The antibody fragment covered a patch of the mycobacterial protein PafB made mostly of beta strands, bordered by loops and the edge of a helix. This surface mixed acidic and basic side chains with small nonpolar ones. All structures and effects described here were predicted by computer, and none was measured.

Target, possibly a single domain of PafB: MTPIGPAGATTVPAGVDLRSIVAQKVTEVPTGEQATVWVAEGRATALRRAGRSAGPRQLGGRDGEVIELEIRSSDRLAREITGYGADAIVLQPGSLRDDVLARLRAQAGALA

Starting antibody: VH: EVQLVESGGGVVQPGGSLRLSCAASGFTFDSFRMSWIRQAPGKGLEWVSGITGSGDLIYYRDSVKGRFTISRDNSRKTLYLQMNSLRAEDTAVYYCARNGWLGGVRIFFLYWGQGTTVTVSS VL: DIVMTQTPLSLPVTPGEPASISCRSNQDQSDSDGNSYVEWYLQKPGQSPRLLIYKDSKRFSGVPDRFSGSGAGTDFTLRISRVEAEDVGVYYCMQESVTQDTFGQGTKVDIK

The two are predicted to dock like this:
């Protein structure tokens, strides 16, 4: 359910100044990257408000929902998700999931 | 540069099957919800199906439920549409499109492929 | 189901003059923040659609400022302040929802 921009142009349409449009897009085009995160029911309210629900899902016997969030800063998002512990689980992308897992392991090692 | 390239279209008889593919490059594929959108000859745009970045949740328009299956292979950066029990009204150009967020604003279709043509004729 | 109704379906225009396209939803899809999320696309002959306007009135990067969007609730308008020859094509509004997206029928803009 995402808005659509023009294709990366394998054809150049007549009467369109694609060089001007491309130059503008290169300097200002947002990436739109997002994370898919499972959130436990009634938990991690700030993440839930920052994103869009993709629907309910049970994970590990707990009720919750899958949310989709824009990744504006991968480092800040990883830190925030780590703070929720088991109440927020990164499903994708793999790089964010691995980062959060590494942070959680570091926290567990520091307590031990 | 973001690129989406559809393939797998062709001519089939009613009741036949086709599998469409969309090869993605230039972005972190598993970070985006993806959609299929179609356009019958001389007609408007029609959303067909969507899938979350993880593949955990899937959505269909009613007229294709039970006949079409969307899927994705994030390791191969490829989106699929398996189309079974094809009907004349499924004749269209099929586009894959990338969904996402834009600066905290809800999802819209920024990038489209060039489309692949499916013709169902008796 | 959400239905988006565009008027007119065909819009012959004279270059240099304004043009206006109306889009009406049968349901108010404003979310909890009070915003609706209507988008406008242009499809030029032989091309894939491209995004012009998102979130009702926000112009996407690289779109000329002669394009503007307005509206709220169920009624939305795309305006071209001075039509140029390269503006010919079919314009679509779209409203997204959690489980599906819905396009209007399209408005064919053509030079008289």
């Amino acid at each position: 359910m995402t808005p659509i921009g023009p294709a990366g142009a394998t054809t150049v349409p007549a009467g369109v100044d694609l060089r001007s449009i491309v130059a503008q897009k290169v300097t200002e085009v947002p990436t739109g990257e997002q994370a898919t995160v499972w959130v436990a029911e009634g938990r991690a309210t700030a993440l839930r408000r920052a994103g869009r629900s993709a629907g309910p899902r049970q994970l590990g016997g707990r009720d919750g929902e899958v949310i989709e969030l824009e990744i504006r800063s991968s480092d800040r998002l990883a830190r925030e998700i780590t703070g929720y512990g088991a109440d927020a689980i990164v499903l994708q992308p793999g790089s964010l999931r691995d980062d959060v897992l590494a942070r959680l392991r570091a926290q567990a090692g520091a307590l031990a | 540069e973001v690129q989406l390239v559809e393939s797998g279209g062709g001519v089939v008889q009613p009741g036949g099957s086709l599998r469409l593919s969309c090869a993605a490059s230039g972005f972190t594929f598993d970070s985006f919800r993806m959609s299929w959108i179609r356009q019958a000859p001389g007609k408007g745009l029609e959303w067909v199906s969507g899938i979350t970045g993880s593949g955990d949740l899937i959505y269909y328009r009613d007229s294709v439920k039970g006949r079409f299956t969307i899927s994705r292979d994030n390791s191969r950066k490829t989106l699929y549409l398996q189309m079974n029990s094809l009907r004349a009204e499924d004749t269209a150009v099929y586009y894959c499109a990338r969904n996402g967020w834009l600066g905290g604003v809800r999802i819209f279709f920024l990038y489209w492929g060039q489309g692949t043509t499916v013709t169902v004729s008796s | 189901d959400i239905v988006m109704t565009q008027t007119p379906l065909s819009l012959p225009v004279t270059p240099g003059e304004p043009a206006s396209i109306s889009c009406r939803s049968n349901q108010d899809q404003s979310d909890s923040d009070g915003n609706s999320y209507v988008e406008w696309y242009l499809q030029k002959p032989g091309q894939s659609p491209r995004l012009l306007i998102y979130k009702d009135s926000k112009r996407f990067s690289g779109v000329p400022d002669r394009f503007s969007g307005s509206g709220a609730g169920t009624d939305f308008t795309l305006r071209i302040s001075r039509v140029e020859a390269e503006d010919v094509g079919v314009y679509y509004c779209m409203q997204e929802s959690v489980t599906q997206d819905t396009f209007g029928q399209g408005t064919k803009v053509d030079i008289k």

Residues are numbered sequentially along each chain, not by an antibody numbering scheme. Antibody residues carry the label VH or VL, and unlabelled residues belong to the target. Each mutant was made from, and compared with, the parent, meaning the best design up to that point.

## VH positions 32 and 98

With serine in place of VH Phe32 and phenylalanine in place of VH Arg98, the mutant ranked worse. In the parent, the ring of VH Phe32, in CDR-H1, lay against the target loop at Gly32 and Glu33, while VH Arg98, at the base of CDR-H3, only grazed Thr2 and Thr31. The mutant could not be placed reliably on the target. Serine was probably too small to replace the ring, but the loss of the arginine may also have mattered, and both edits were dropped.

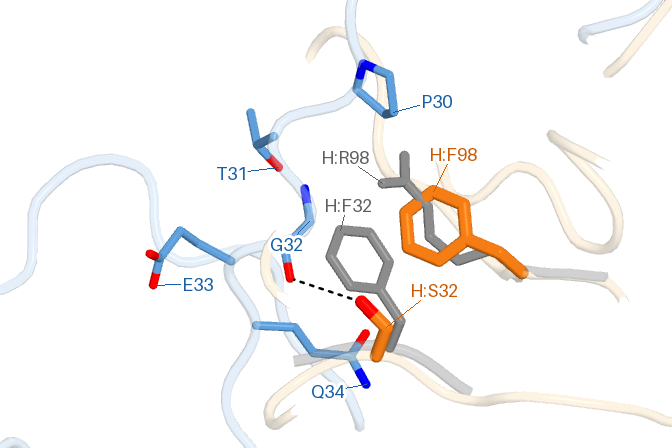
Serine in place of VH Phe32 and phenylalanine in place of VH Arg98 near target residues Pro30 to Gln34, with old side chains gray, new ones orange and the target blue. Dashes in these pictures mark polar contacts in a single prediction; the text counts only contacts that most of the models share.

## VH position 33

Aspartate in place of VH Arg33 ranked far worse. This CDR-H1 arginine had formed a salt bridge with Glu68, although it also sat near the like charge of Arg52. The mutant yielded no dependable binding geometry. Reversing the charge might have suited Arg52, but it removed the partner of Glu68, which appeared to matter more.

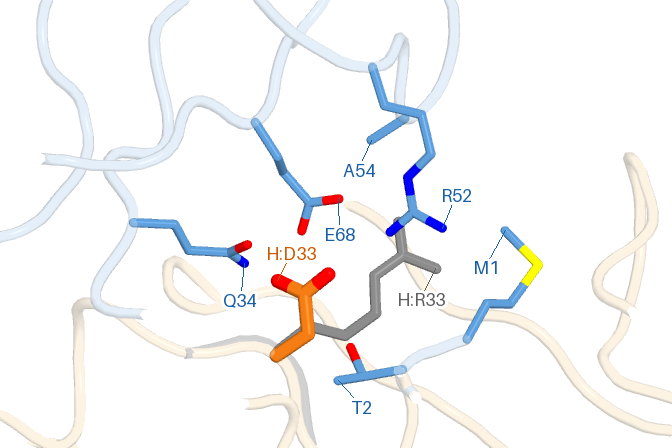
Aspartate in place of VH Arg33, overlaid on the parent's pose near Gln34, Arg52 and Glu68.

## VH position 106 and VL position 39

The calculation disfavored tyrosine in place of VH Arg106 combined with glycine in place of VL Glu39. VH Arg106, in CDR-H3, had rested against Arg52, whereas VL Glu39, in CDR-L1, had made no lasting contact with the target. The mutant's position was uncertain, and the harm could not be assigned to either edit.

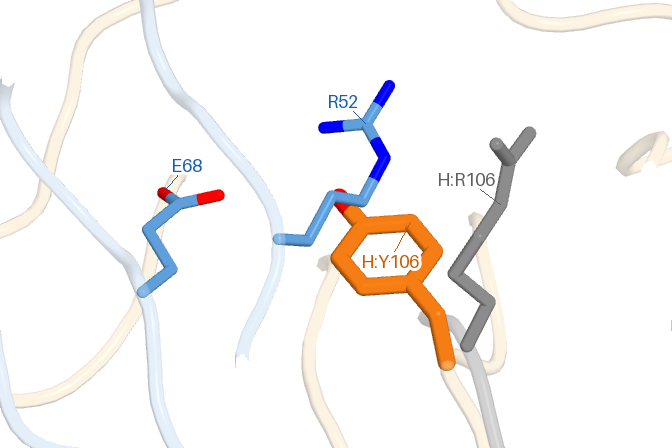
Tyrosine in place of VH Arg106, with Arg52 and Glu68.

## VH position 99

Glutamate in place of VH Asn99 was strongly disfavored. The asparagine, in CDR-H3, had no stable contact with the target, and the mutant had no reliable pose, so contacts did not explain the result. One possibility was that the larger side chain disturbed the loop's shape.

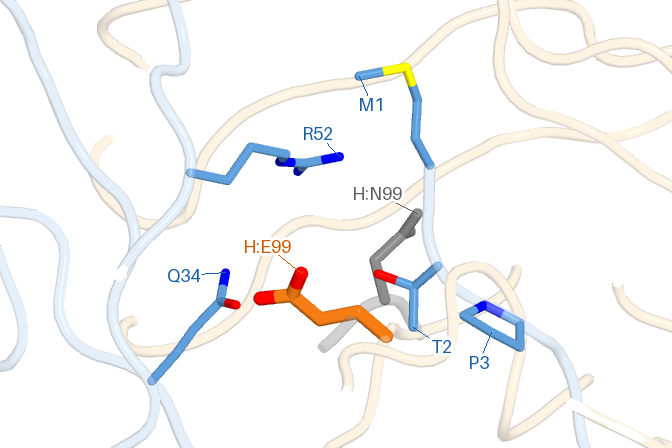
Glutamate in place of VH Asn99, overlaid on the parent's pose near Gln34 and Arg52.

## VH position 102

Glycine in place of VH Leu102 left the ranking about the same. The CDR-H3 leucine had leaned on Pro30, while the glycine merely brushed Val29 and Thr31. As the antibody shifted, VL Val98 reached Ala54 and VH Trp101 left Leu69. The leucine's contact seemed dispensable or easily compensated, but with nothing gained the parent was kept.

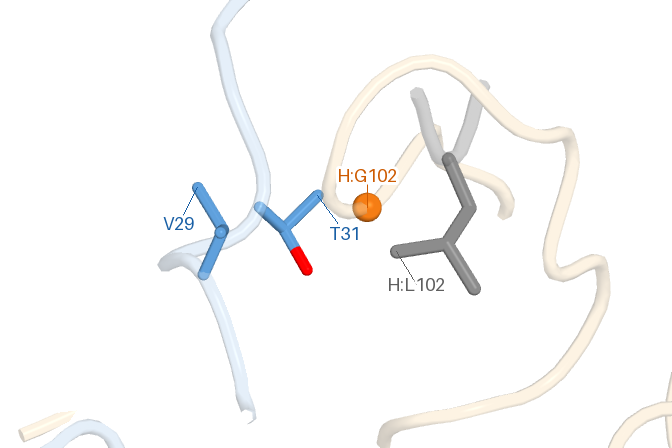
Glycine in place of VH Leu102 near Val29 and Thr31, with the parent overlaid on the mutant's pose.

## VH position 107

Threonine in place of VH Ile107 ranked better. The isoleucine had packed against Arg52, yet the smaller, more polar threonine made no consistent target contact. Instead the antibody moved. VH Gly104 exchanged a backbone hydrogen bond to Glu70 for one to Arg52, and VH Arg106 gained a salt bridge with Glu68 and a hydrogen bond to the backbone of Ser53. VH Arg33 also drew away from the like charge of Arg52.

The benefit was therefore probably indirect, with reduced bulk letting CDR-H3 settle differently among these charged residues. This mutant became the parent.

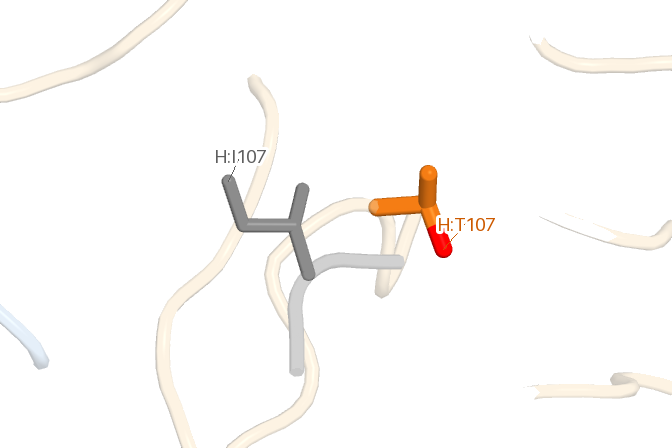
Threonine in place of VH Ile107, with the parent overlaid on the mutant's pose and no target residue close enough to be drawn.

## VH position 52

The calculation favored isoleucine in place of VH Thr52. In CDR-H2, the threonine had made only glancing contact with Ala54 and Glu68. Isoleucine, also branched but larger and nonpolar, packed against Thr36 and Val66, whose methyl groups plausibly suited it.

The pose moved again. VH Leu102 met Glu28 and Pro30, and VH Arg33 returned toward Arg52. Contacts were lost between VH Ser54 and Thr36, VH Asp56 and Leu91, and VH Trp101 and Arg52. The edit was carried forward.

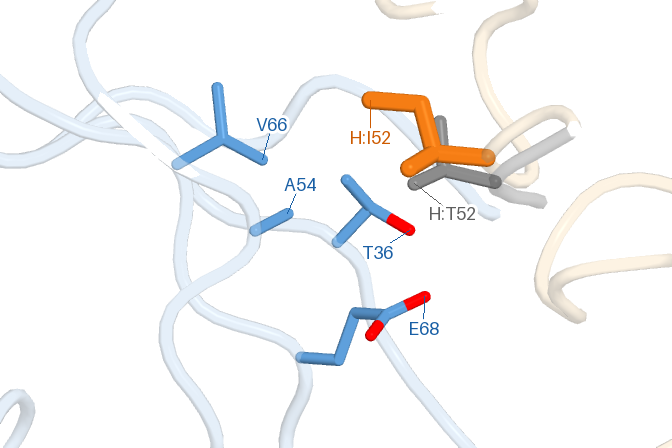
Isoleucine in place of VH Thr52, with Thr36, Ala54, Val66 and Glu68.

## VH positions 28 and 53

A mutant with serine in place of VH Thr28 and alanine in place of VH Gly53 ranked far better. The CDR-H1 threonine had packed against Glu33 and hydrogen-bonded to it, whereas serine scarcely reached it. In CDR-H2, the glycine had only skimmed Thr36 and Gln92, but alanine sat against Gln92. The accompanying shift took VH Leu102 off Glu28 and Val29.

The added methyl group may have filled a small gap or steadied CDR-H2. Neither edit was tried alone, however, so the credit belonged to the pair, and both entered the parent.

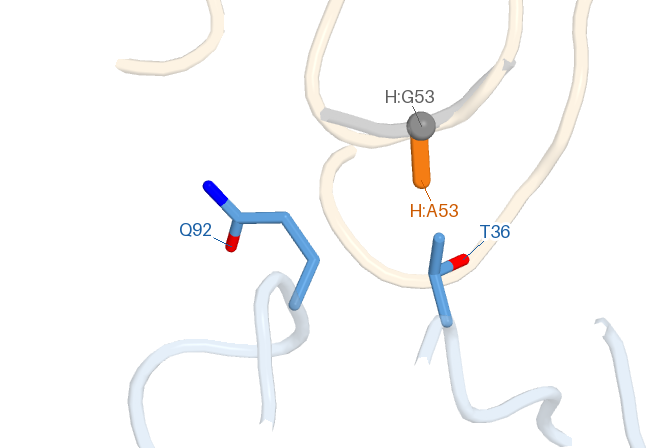
Alanine in place of VH Gly53 near Thr36 and Gln92, with the parent overlaid on the mutant's pose.

## VH position 33

With tyrosine in place of VH Arg33, the design ranked far worse. The parent still had the salt bridge to Glu68, and the mutant found no convincing position on the target. Since a neutral ring fared badly, as aspartate had, the likely common cause was loss of the positive charge facing Glu68.

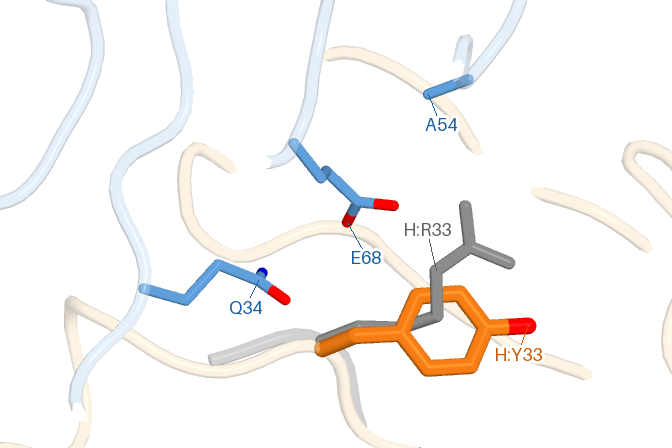
Tyrosine in place of VH Arg33, overlaid on the parent's pose near Gln34, Ala54 and Glu68.

## VH position 106

Glycine in place of VH Arg106 was heavily disfavored by the calculation. In this parent the arginine lay against Arg52 despite their like charges, an arrangement that the flat ends of arginine side chains can tolerate. Glycine hardly touched Arg52. The antibody shifted, VH Ala53 left Gln92, and VH Trp101 lost its hydrogen bond to Gln34. The arginine's packing and support of the loop apparently outweighed any repulsion.

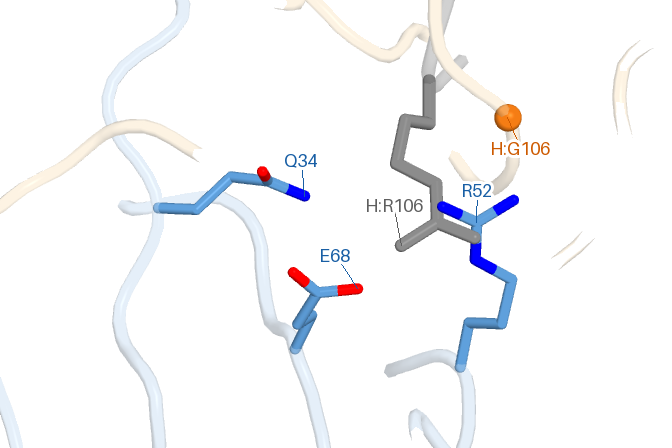
Glycine in place of VH Arg106, with Gln34, Arg52 and Glu68.

## VH position 111

Phenylalanine in place of VH Tyr111 made no appreciable difference to the ranking. Neither ring, at the end of CDR-H3, held a contact with the target, although the pose shifted. The hydroxyl group seemed unimportant, and the parent stayed unchanged.

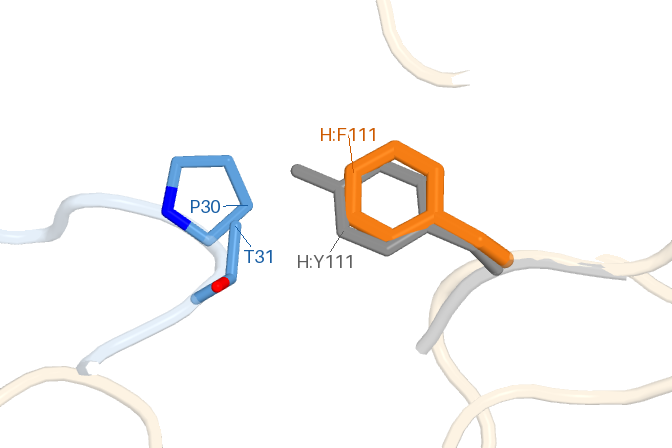
Phenylalanine in place of VH Tyr111 near Pro30 and Thr31, with the parent overlaid on the mutant's pose.

## VH position 57

Tyrosine in place of VH Leu57 ranked worse. The CDR-H2 leucine had covered Ala54, Gly55 and Val66. Tyrosine kept the first two but traded Val66 for Pro56, to whose backbone it also hydrogen-bonded. Nearby, VH Ile52 gained Ala54 and Glu68 and VH Ser54 gained Thr36, while VH Ala53 lost Gln92. The new contacts brought no net benefit, perhaps because leucine fitted better against Val66.

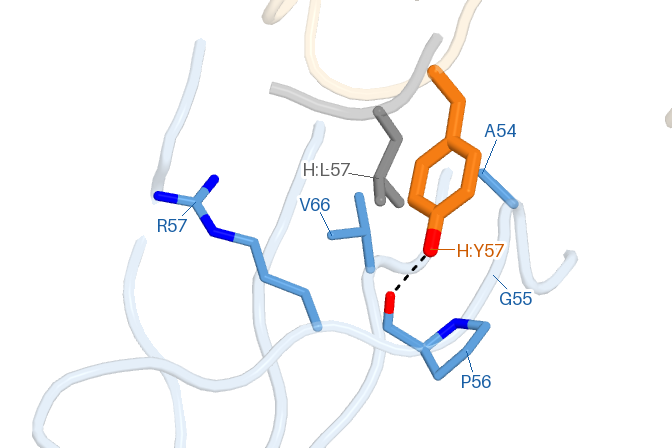
Tyrosine in place of VH Leu57, with Ala54 to Arg57 and Val66.

## VH positions 99 and 106

Together, tryptophan in place of VH Asn99 and histidine in place of VH Arg106 were disfavored. In a shifted pose, the tryptophan reached Gln34 and Arg52, where asparagine had held no contact. Histidine kept the packing against Arg52 without the like-charge pairing. These apparent gains left the outcome unexplained, and either edit could have been responsible.

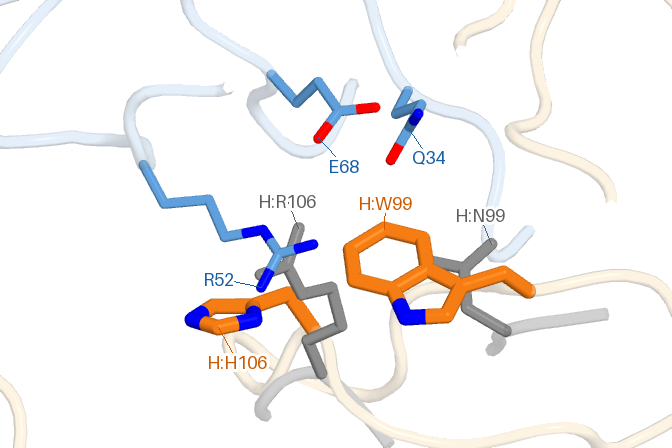
Tryptophan in place of VH Asn99 and histidine in place of VH Arg106, with Gln34, Arg52 and Glu68.

## VH position 56

The mutant with glutamate in place of VH Asp56 ranked worse. Both acids, in CDR-H2, packed against Arg57 and formed a salt bridge with it. With glutamate, however, the antibody moved and VH Trp101 lost its hydrogen bond to Gln34. The extra methylene group may have preserved the salt bridge at the expense of the fit elsewhere.

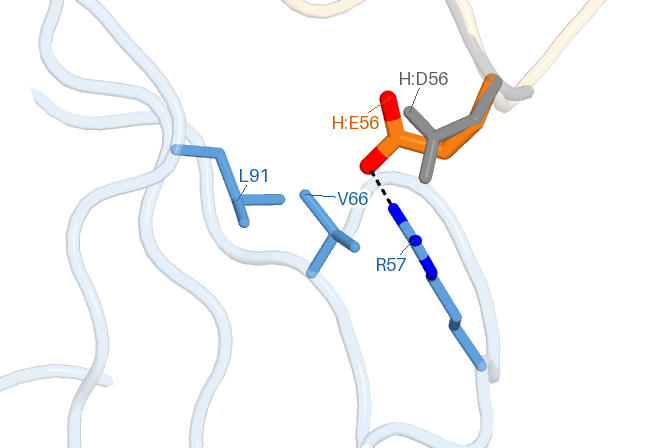
Glutamate in place of VH Asp56 near Arg57, Val66 and Leu91, with the parent overlaid on the mutant's pose.

## The resulting antibody

The best design carried serine in place of VH Thr28, isoleucine in place of VH Thr52, alanine in place of VH Gly53 and threonine in place of VH Ile107. It ranked far better than the starting antibody, and its interface was predicted with confidence.

Final antibody: VH: EVQLVESGGGVVQPGGSLRLSCAASGFSFDSFRMSWIRQAPGKGLEWVSGIIASGDLIYYRDSVKGRFTISRDNSRKTLYLQMNSLRAEDTAVYYCARNGWLGGVRTFFLYWGQGTTVTVSS VL: DIVMTQTPLSLPVTPGEPASISCRSNQDQSDSDGNSYVEWYLQKPGQSPRLLIYKDSKRFSGVPDRFSGSGAGTDFTLRISRVEAEDVGVYYCMQESVTQDTFGQGTKVDIK

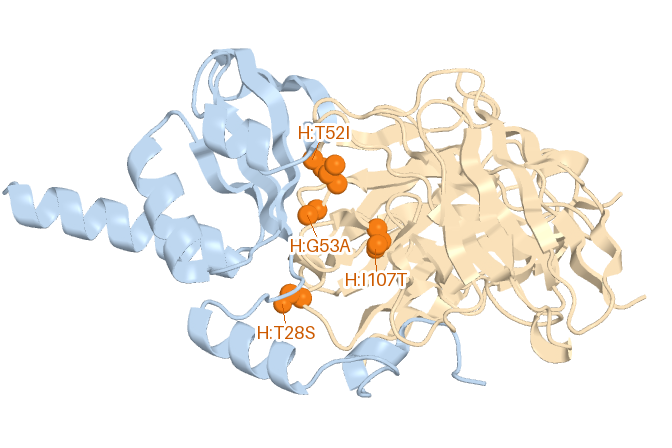
The whole final complex, with the target pale blue, the antibody pale orange and the side chains that differ from the start as orange spheres.

## What the predictions favored

The predictions favored arginine at VH 33 to pair with Glu68, a short acid at VH 56 to meet Arg57, and arginine at VH 106 lying against Arg52. Along the strands they preferred moderately sized nonpolar side chains: leucine at VH 57 over Ala54, Gly55 and Val66, and isoleucine at VH 52, although its own packing did not persist in the final model. Alanine at VH 53, against Gln92, was favored in company with serine at VH 28, and threonine was preferred to isoleucine at VH 107.

Other modelled contacts were never tested by an isolated edit. VH Trp101 lay across Gln34, Leu69 and Glu70, VH Phe32 covered Gly32 and Glu33, and VL Glu96 paired with Arg52. VH Asp30 and VH Tyr59 hydrogen-bonded to the target backbone, while VH Gly103 and VH Gly104 bonded through their own backbones to Arg72 and Glu70.

The changes to avoid, by these predictions, were removing the positive charge at VH 33, stripping the side chain from VH 106, placing glutamate at VH 99, and enlarging VH 56 or VH 57. Small adjustments around the existing charge pairs were favored over adding aromatic bulk.